User: The target is a phosphate transport regulator from Pseudomonadota.

Target sequence: MFSSLMPNRSEFFELLTAHSEQVVAGANATLRLINGLGDAGANLSVLVDEVNQHEQTGDQIKAKVIGRLHQSFTTPINRDQIHALISDLDMTLNILQSVANAVGMYSIKQSTVEAREMAALSADACLRLNRAVAALGDKSRGAETLNLCKEIEEIESKADKIQHKAITALFQDGANIWQTMKLREFYSLQEAVLDSCQEAAKMIEEILIENS

Starting minibinder: MREKLIELLQRVLDSGEATPEILKELKGFSSDNMQTNAAKVGYVKGAKYMRKGLNEERLEKIKNLVETLKAE

A model of the two together, with the target as the first chain:
């Protein structure tokens, strides 16, 4: 009862966790989209719509976090860090939406092994990001949270190597210059998802250090 | 928007380092400031290169990001 008069410390962590759940859902829908390219049974427009819906829900959660920051007398962690973390989560989801929309924009008809690998790494990193965010509000889980952030860095490192492999294969494939440029740009967007996940993870590490 | 990101990245190229002032300005960006895929990629990769430490290779990559942003 009395906690309803002032925001409790779990409200911001609940909203951050809810947003990161949309990031996971967006990454999983994007993974299904990319794995389904070239499959006559796949309904690609539905999967793109799913990613767009997750991005819209994420945008609403971001607006709630920002609104609560204006309404709250005190916060459980630094206000600028809450704002930075929700911004990094939202950027990750926004880039996932860009990947999904790029399928149509670049007329990508069939996925490569590397595109599927990148999408799987994105889903793996986003899942770990969600787990790190969910653990963030519990001081007894700090070691777990830091390990998840380390795993995200390792996944980003793998993504760098796969992007290099994909670029090399693209120039050896004999594809025309138009297709080569489209796929190169597509891989750049996929890799940016991982880069954004790592920026969020670095913010989580900073929050833990300053609040330990 | 893109102009502010271009200016920030150009300052990194001019100085050869990611100063505390540049890093603070970078943290002020959000998806609301970046409407194009090039801007989003430029932001996250620029942040990555600054975090990993600037050398000749990463400064050249930042130069390429600036050129891409200016072409739009």

Every structure and effect discussed here comes from prediction, not measurement.

The first round swaps K48H and R51P into the binder. Is the variant predicted to be a stronger or a weaker binder?

Expert: A far weaker one, by prediction, so the starting design remains the parent sequence. In the binder's third helix, K48 forms salt bridges with the target's E156, D160, E191 and D195, while R51 pairs with target E199. The variant cannot be placed reliably on the target. Lost positive charge and a helix-breaking proline are plausible causes, but their effects are not separated.

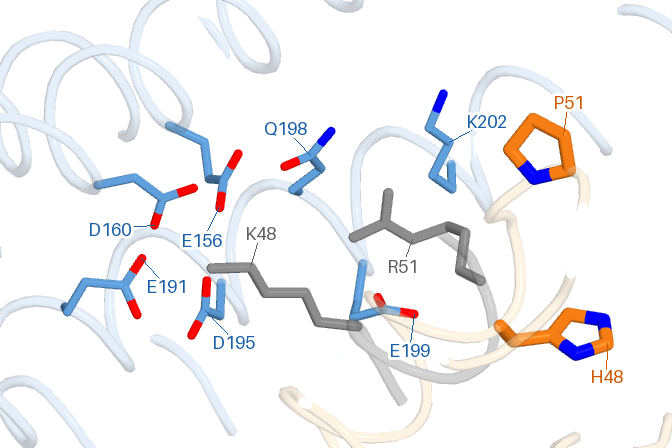
K48H and R51P laid onto the parent's pose near target D195 and E199, with old side chains gray, new ones orange and target residues blue. Each close-up shows one of several predicted models, with close polar atoms joined by dashes; a bond that most other predictions lack is treated as absent in the text.

User: Is M34W a favourable swap for binding?

Expert: It is predicted to be neutral and is not kept. This binder loop position rests against target M91 with either side chain, so the larger ring seems to add nothing.

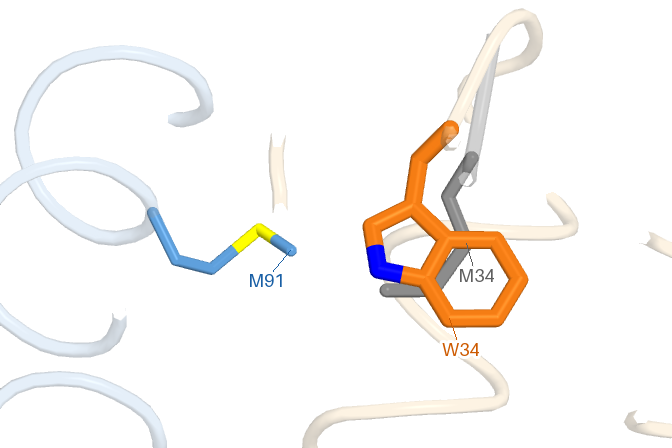
M34W beside target M91.

User: Judge M34I with V41P: does binding drop?

Expert: Yes, predicted binding drops, and the parent sequence stays. Binder I34 only grazes target M91. In the third helix, P41 sits more closely against target L189 and A192 than valine does. Binder N37 gains a hydrogen bond to target Y106, while binder K48 loses its salt bridge to target D160. Proline strain or poorer loop packing may outweigh the gains.

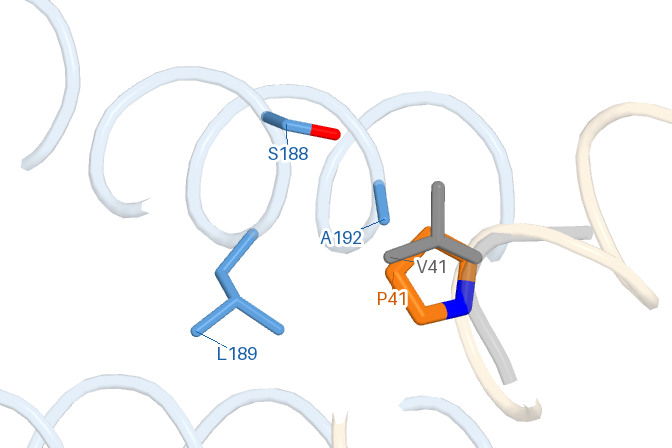
V41P with target S188, L189 and A192.

User: Say what K40I does to the interaction.

Expert: It greatly loosens the modelled interaction and is discarded. From the binder's third helix, K40 lies along target M91, N94 and I95 and hydrogen-bonds to N94 and S98. With isoleucine, no dependable binding arrangement emerges. The site probably needs lysine's combination of a long, greasy stem and a polar tip.

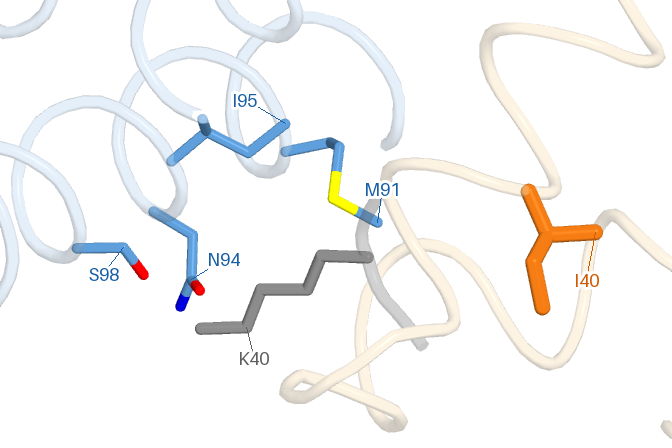
K40I overlaid on the parent's pose, among target M91, N94, I95 and S98.

User: Which describes A47R with N64K: a stronger binder than the parent sequence, or a weaker one?

Expert: A stronger one in the prediction, and both swaps carry forward. In the third helix, A47 simply rests on target E199. Arginine keeps that contact and adds salt bridges to target D88 and E199. Position 64, in the binder's fourth helix, makes no lasting target contact before or after. The new charge pairing is a likely explanation, though neither swap is tested alone.

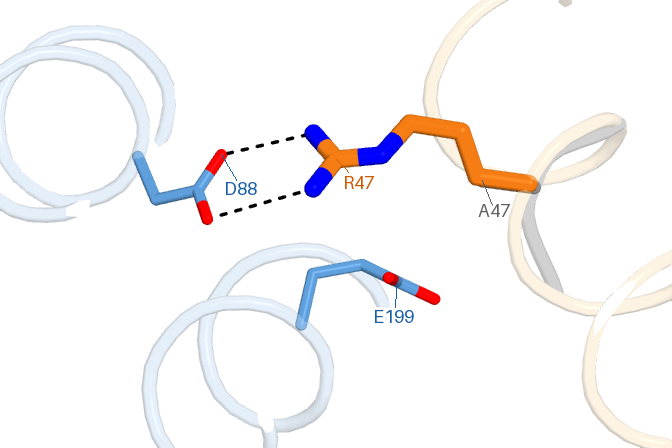
A47R with target D88 and E199.

User: Are D32H and R51E together favourable for binding?

Expert: No, they are predicted to be unfavourable, and neither is kept. In the binder's loop, H32 gives up the aspartate's salt bridge to target K62. At binder position 51, a salt bridge to target E199 becomes a close approach of negative charges. That repulsion plausibly hurts, although the loop swap may contribute.

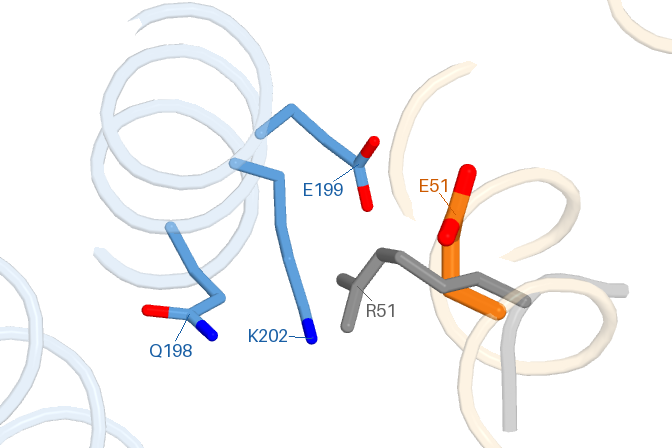
R51E near target Q198, E199 and K202.

User: Judge N37L with K45N: does binding drop?

Expert: Yes, computed binding drops sharply, so the parent sequence stands. Both positions are in the binder's third helix. N37 hydrogen-bonds to target S98 and leans on target L189, and K45 forms salt bridges with target E191 and D195. The variant's placement is too uncertain to read contacts from. Leucine's side chain cannot hydrogen-bond and asparagine has no charge, so either loss could be responsible.

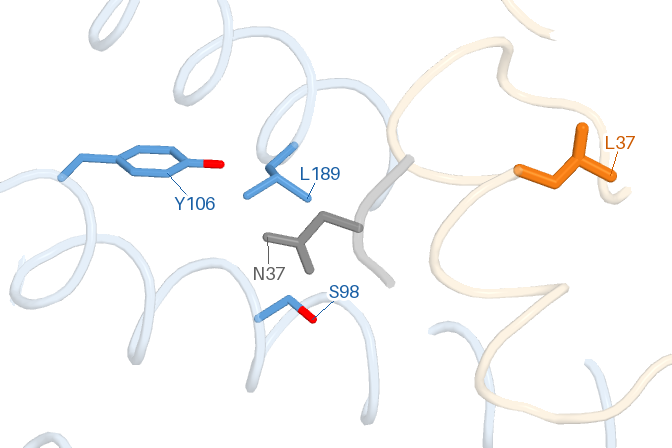
N37L laid onto the parent's pose near target S98, Y106 and L189.

User: Say what K48M with K52Y does to the interaction.

Expert: Nothing notable; the predicted interaction holds, and the parent sequence is unchanged. Binder M48 lies against target D195, giving up the lysine's salt bridges to that acidic patch. Binder position 52 stays peripheral, brushing target E156 as lysine and also Q198 as tyrosine. The charge at 48 thus looks dispensable here, which casts more suspicion on R51P in the first round.

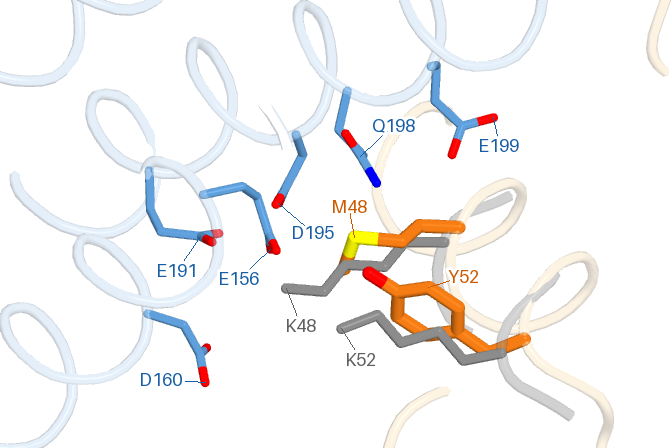
K48M and K52Y with target E156, D160, E191, D195 and Q198.

User: Does V44F with R51S make a stronger binder or a weaker one?

Expert: A weaker one is predicted, and both swaps are dropped. Binder V44 nestles among target I95, A192, D195 and S196. Phenylalanine loses A192 and reaches target M91 and E199, while binder Y43 loses its contact with M91. Binder S51 hydrogen-bonds to target K202 but lacks arginine's salt bridge to E199. New contacts from binder S31 and V41 do not compensate. Crowding at 44 or lost charge at 51 could explain the decline.

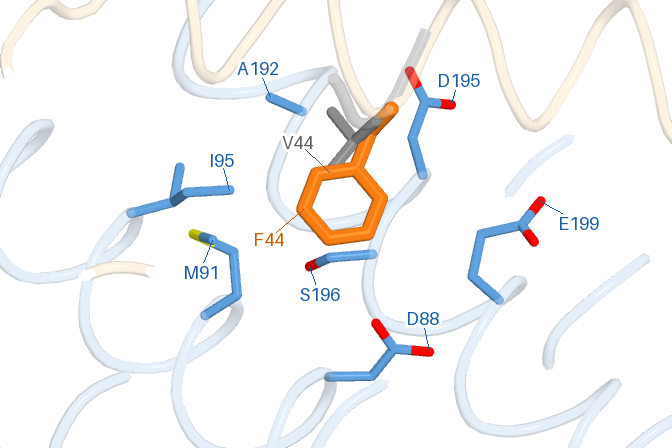
V44F among target M91, I95, A192, D195, S196 and E199.

User: Is K40V with K48L favourable for binding?

Expert: No, it is strongly unfavourable in the prediction and is not kept. The variant has no trustworthy placement on the target. Valine cannot supply the hydrogen bonds that binder K40 makes to target N94 and S98, and leucine cannot form K48's salt bridges. Since K40I alone is very damaging and methionine is tolerated at 48, K40V is the likelier cause.

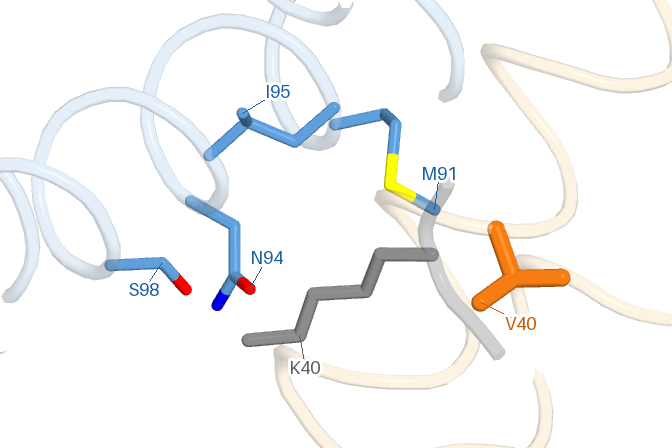
K40V overlaid on the parent's pose beside target M91, N94, I95 and S98.

User: Judge S31A with D32L: does binding drop?

Expert: No, modelled binding holds steady, and the parent sequence stays. Binder A31 still touches target M91 and N94 but lacks serine's hydrogen bond to target D90. L32 loses both the attraction to target K62 and the like-charge approach to target D59, which may cancel out. Binder K27 also gains contacts with target M203 and E206, possibly offsetting any loss.

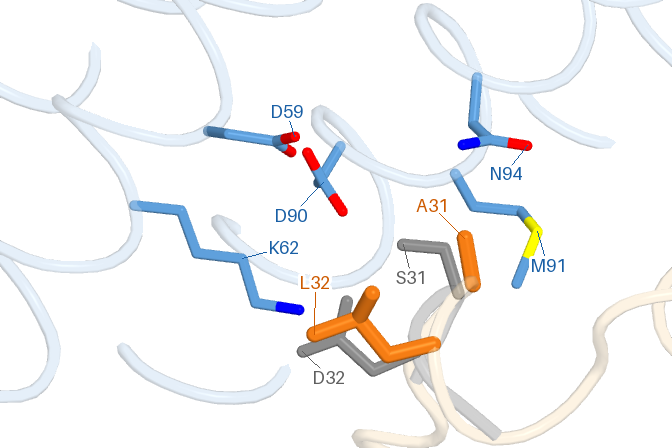
S31A and D32L with target D59, K62, D90, M91 and N94.

User: Say what K40T with R47H does to the interaction.

Expert: It loosens the predicted interaction severely, so both swaps are discarded. No reliable complex emerges. Threonine is polar but probably too short to replace binder K40 at target N94 and S98. Histidine, mostly uncharged, is unlikely to keep R47's salt bridges to target D88 and E199. Both may contribute.

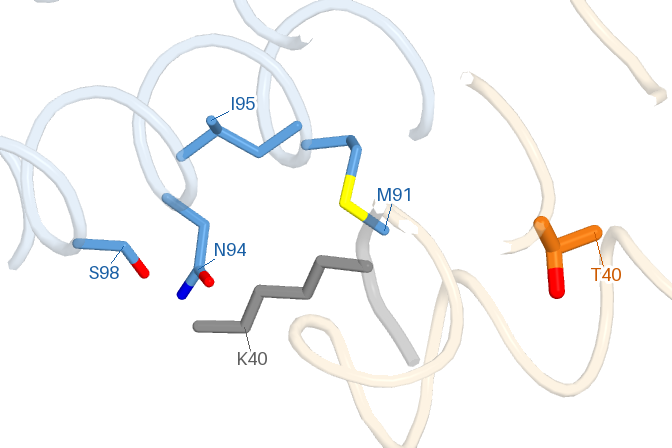
K40T laid onto the parent's pose near target M91, N94, I95 and S98.

User: Is the D32N variant a stronger or a weaker binder than the parent sequence?

Expert: Neither; it is expected to bind equivalently and is not adopted. Binder N32 loses the salt bridge to target K62 and only skims target D59. As with leucine, removing the charge takes away an attraction and a repulsion together, which may explain the even result.

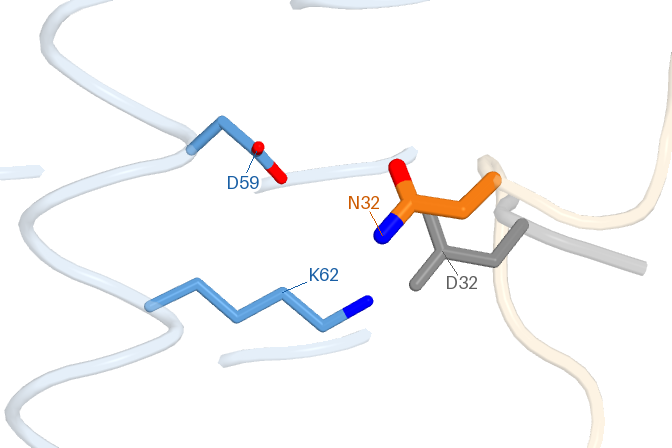
D32N near target D59 and K62.

User: Is Q35K a favourable swap?

Expert: Yes, it is predicted to be favourable, and it joins the parent sequence. Neither side chain at this binder loop position keeps contact with the target. Elsewhere, binder K27 gains packing against target M203 and a salt bridge to E206, and binder S30 hydrogen-bonds to target K62. The effect may be indirect, through loop shape or attraction to a largely acidic site, but the contacts do not settle it.

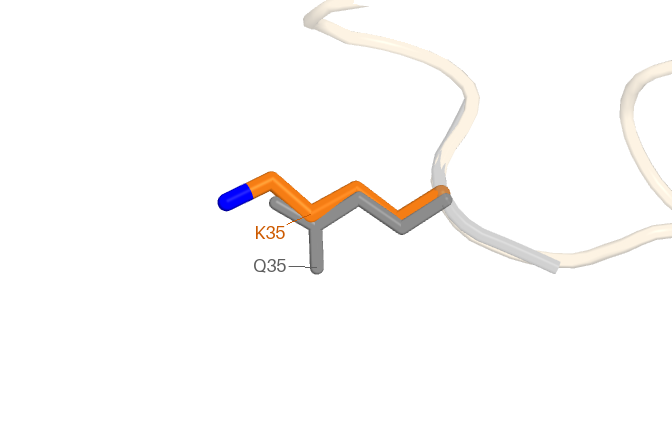
Q35K, with no target residue near enough to be drawn.

User: Judge S31T: does binding drop?

Expert: No, it holds steady in the prediction, and serine stays. Threonine keeps a hydroxyl group, so binder position 31 still hydrogen-bonds to target D90 and sits against target M91 and N94. Binder S30 loses its hydrogen bond to target K62 at no evident cost.

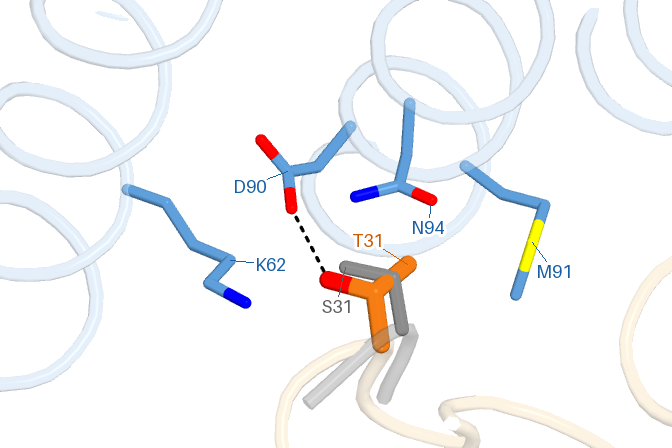
S31T with target K62, D90, M91 and N94.

User: Say what K27R with G46A does to the interaction.

Expert: It tightens the computed interaction, and both swaps carry forward. In the binder's loop, R27 keeps lysine's contacts with target M203 and E206 and also reaches target A84. Position 46 has no stable target contact either way, though alanine may steady the third helix better than glycine. Either swap could be responsible.

The backbone of binder G28 also gains a hydrogen bond to target S87, and binder V41 settles against target A192. Meanwhile, binder S31 loses contact with target M91, and binder K40 with target I95 and S98.

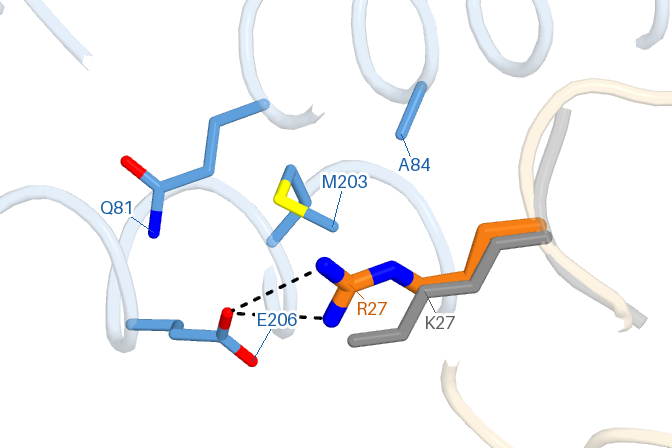
K27R with target Q81, A84, M203 and E206.

User: On this parent sequence, does S31T give a stronger binder or a weaker one?

Expert: Neither; predicted binding is equivalent, and the swap is not kept. This time binder T31 touches target M91 and N94 but loses serine's hydrogen bonding to target D90. Binder S30 and D32 disengage from target K62, and D32 also leaves target D59. These polar loop contacts appear to add little overall.

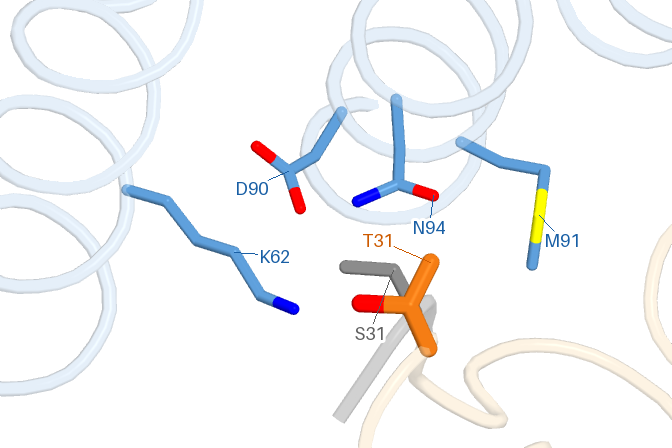
S31T beside target K62, D90, M91 and N94.

User: Which design is best overall?

Expert: The one carrying K27R, Q35K, G46A, A47R and N64K, which is predicted to bind far better than the start, with a confidently modelled interface.

Final sequence: MREKLIELLQRVLDSGEATPEILKELRGFSSDNMKTNAAKVGYVKARKYMRKGLNEERLEKIKKLVETLKAE

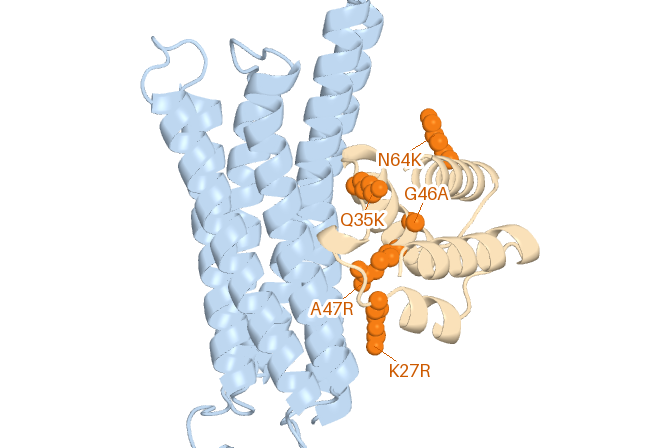
The final complex, with the target pale blue, the binder pale orange and side chains that differ from the start as orange spheres.

User: What does this target want from a binder?

Expert: The predictions favour a helix that presents long, positive side chains to a largely acidic surface. The clearest case is binder K40, lying along target M91 and hydrogen-bonding to N94: every variant with a shorter, branched residue there fares far worse. They also favour binder R47 at target D88 and E199, K45 at target E191 and D195, R51 at target E199, a polar N37 at target S98 and a compact V44 against target A192, although that evidence comes from paired swaps.

In the binder's loop, they favour lysine at 35 and, tested together with A46 in the helix, arginine at 27 beside target E206. Binder positions 31 and 32 are tolerant, 34 accepts tryptophan, and 48 accepts methionine alongside K52Y, so a salt bridge in the structure is not always a necessary one.

The predictions argue against shortening K40 and, less directly, against prolines in the binder's third helix, a bulky ring at 44 and a negative charge facing target E199.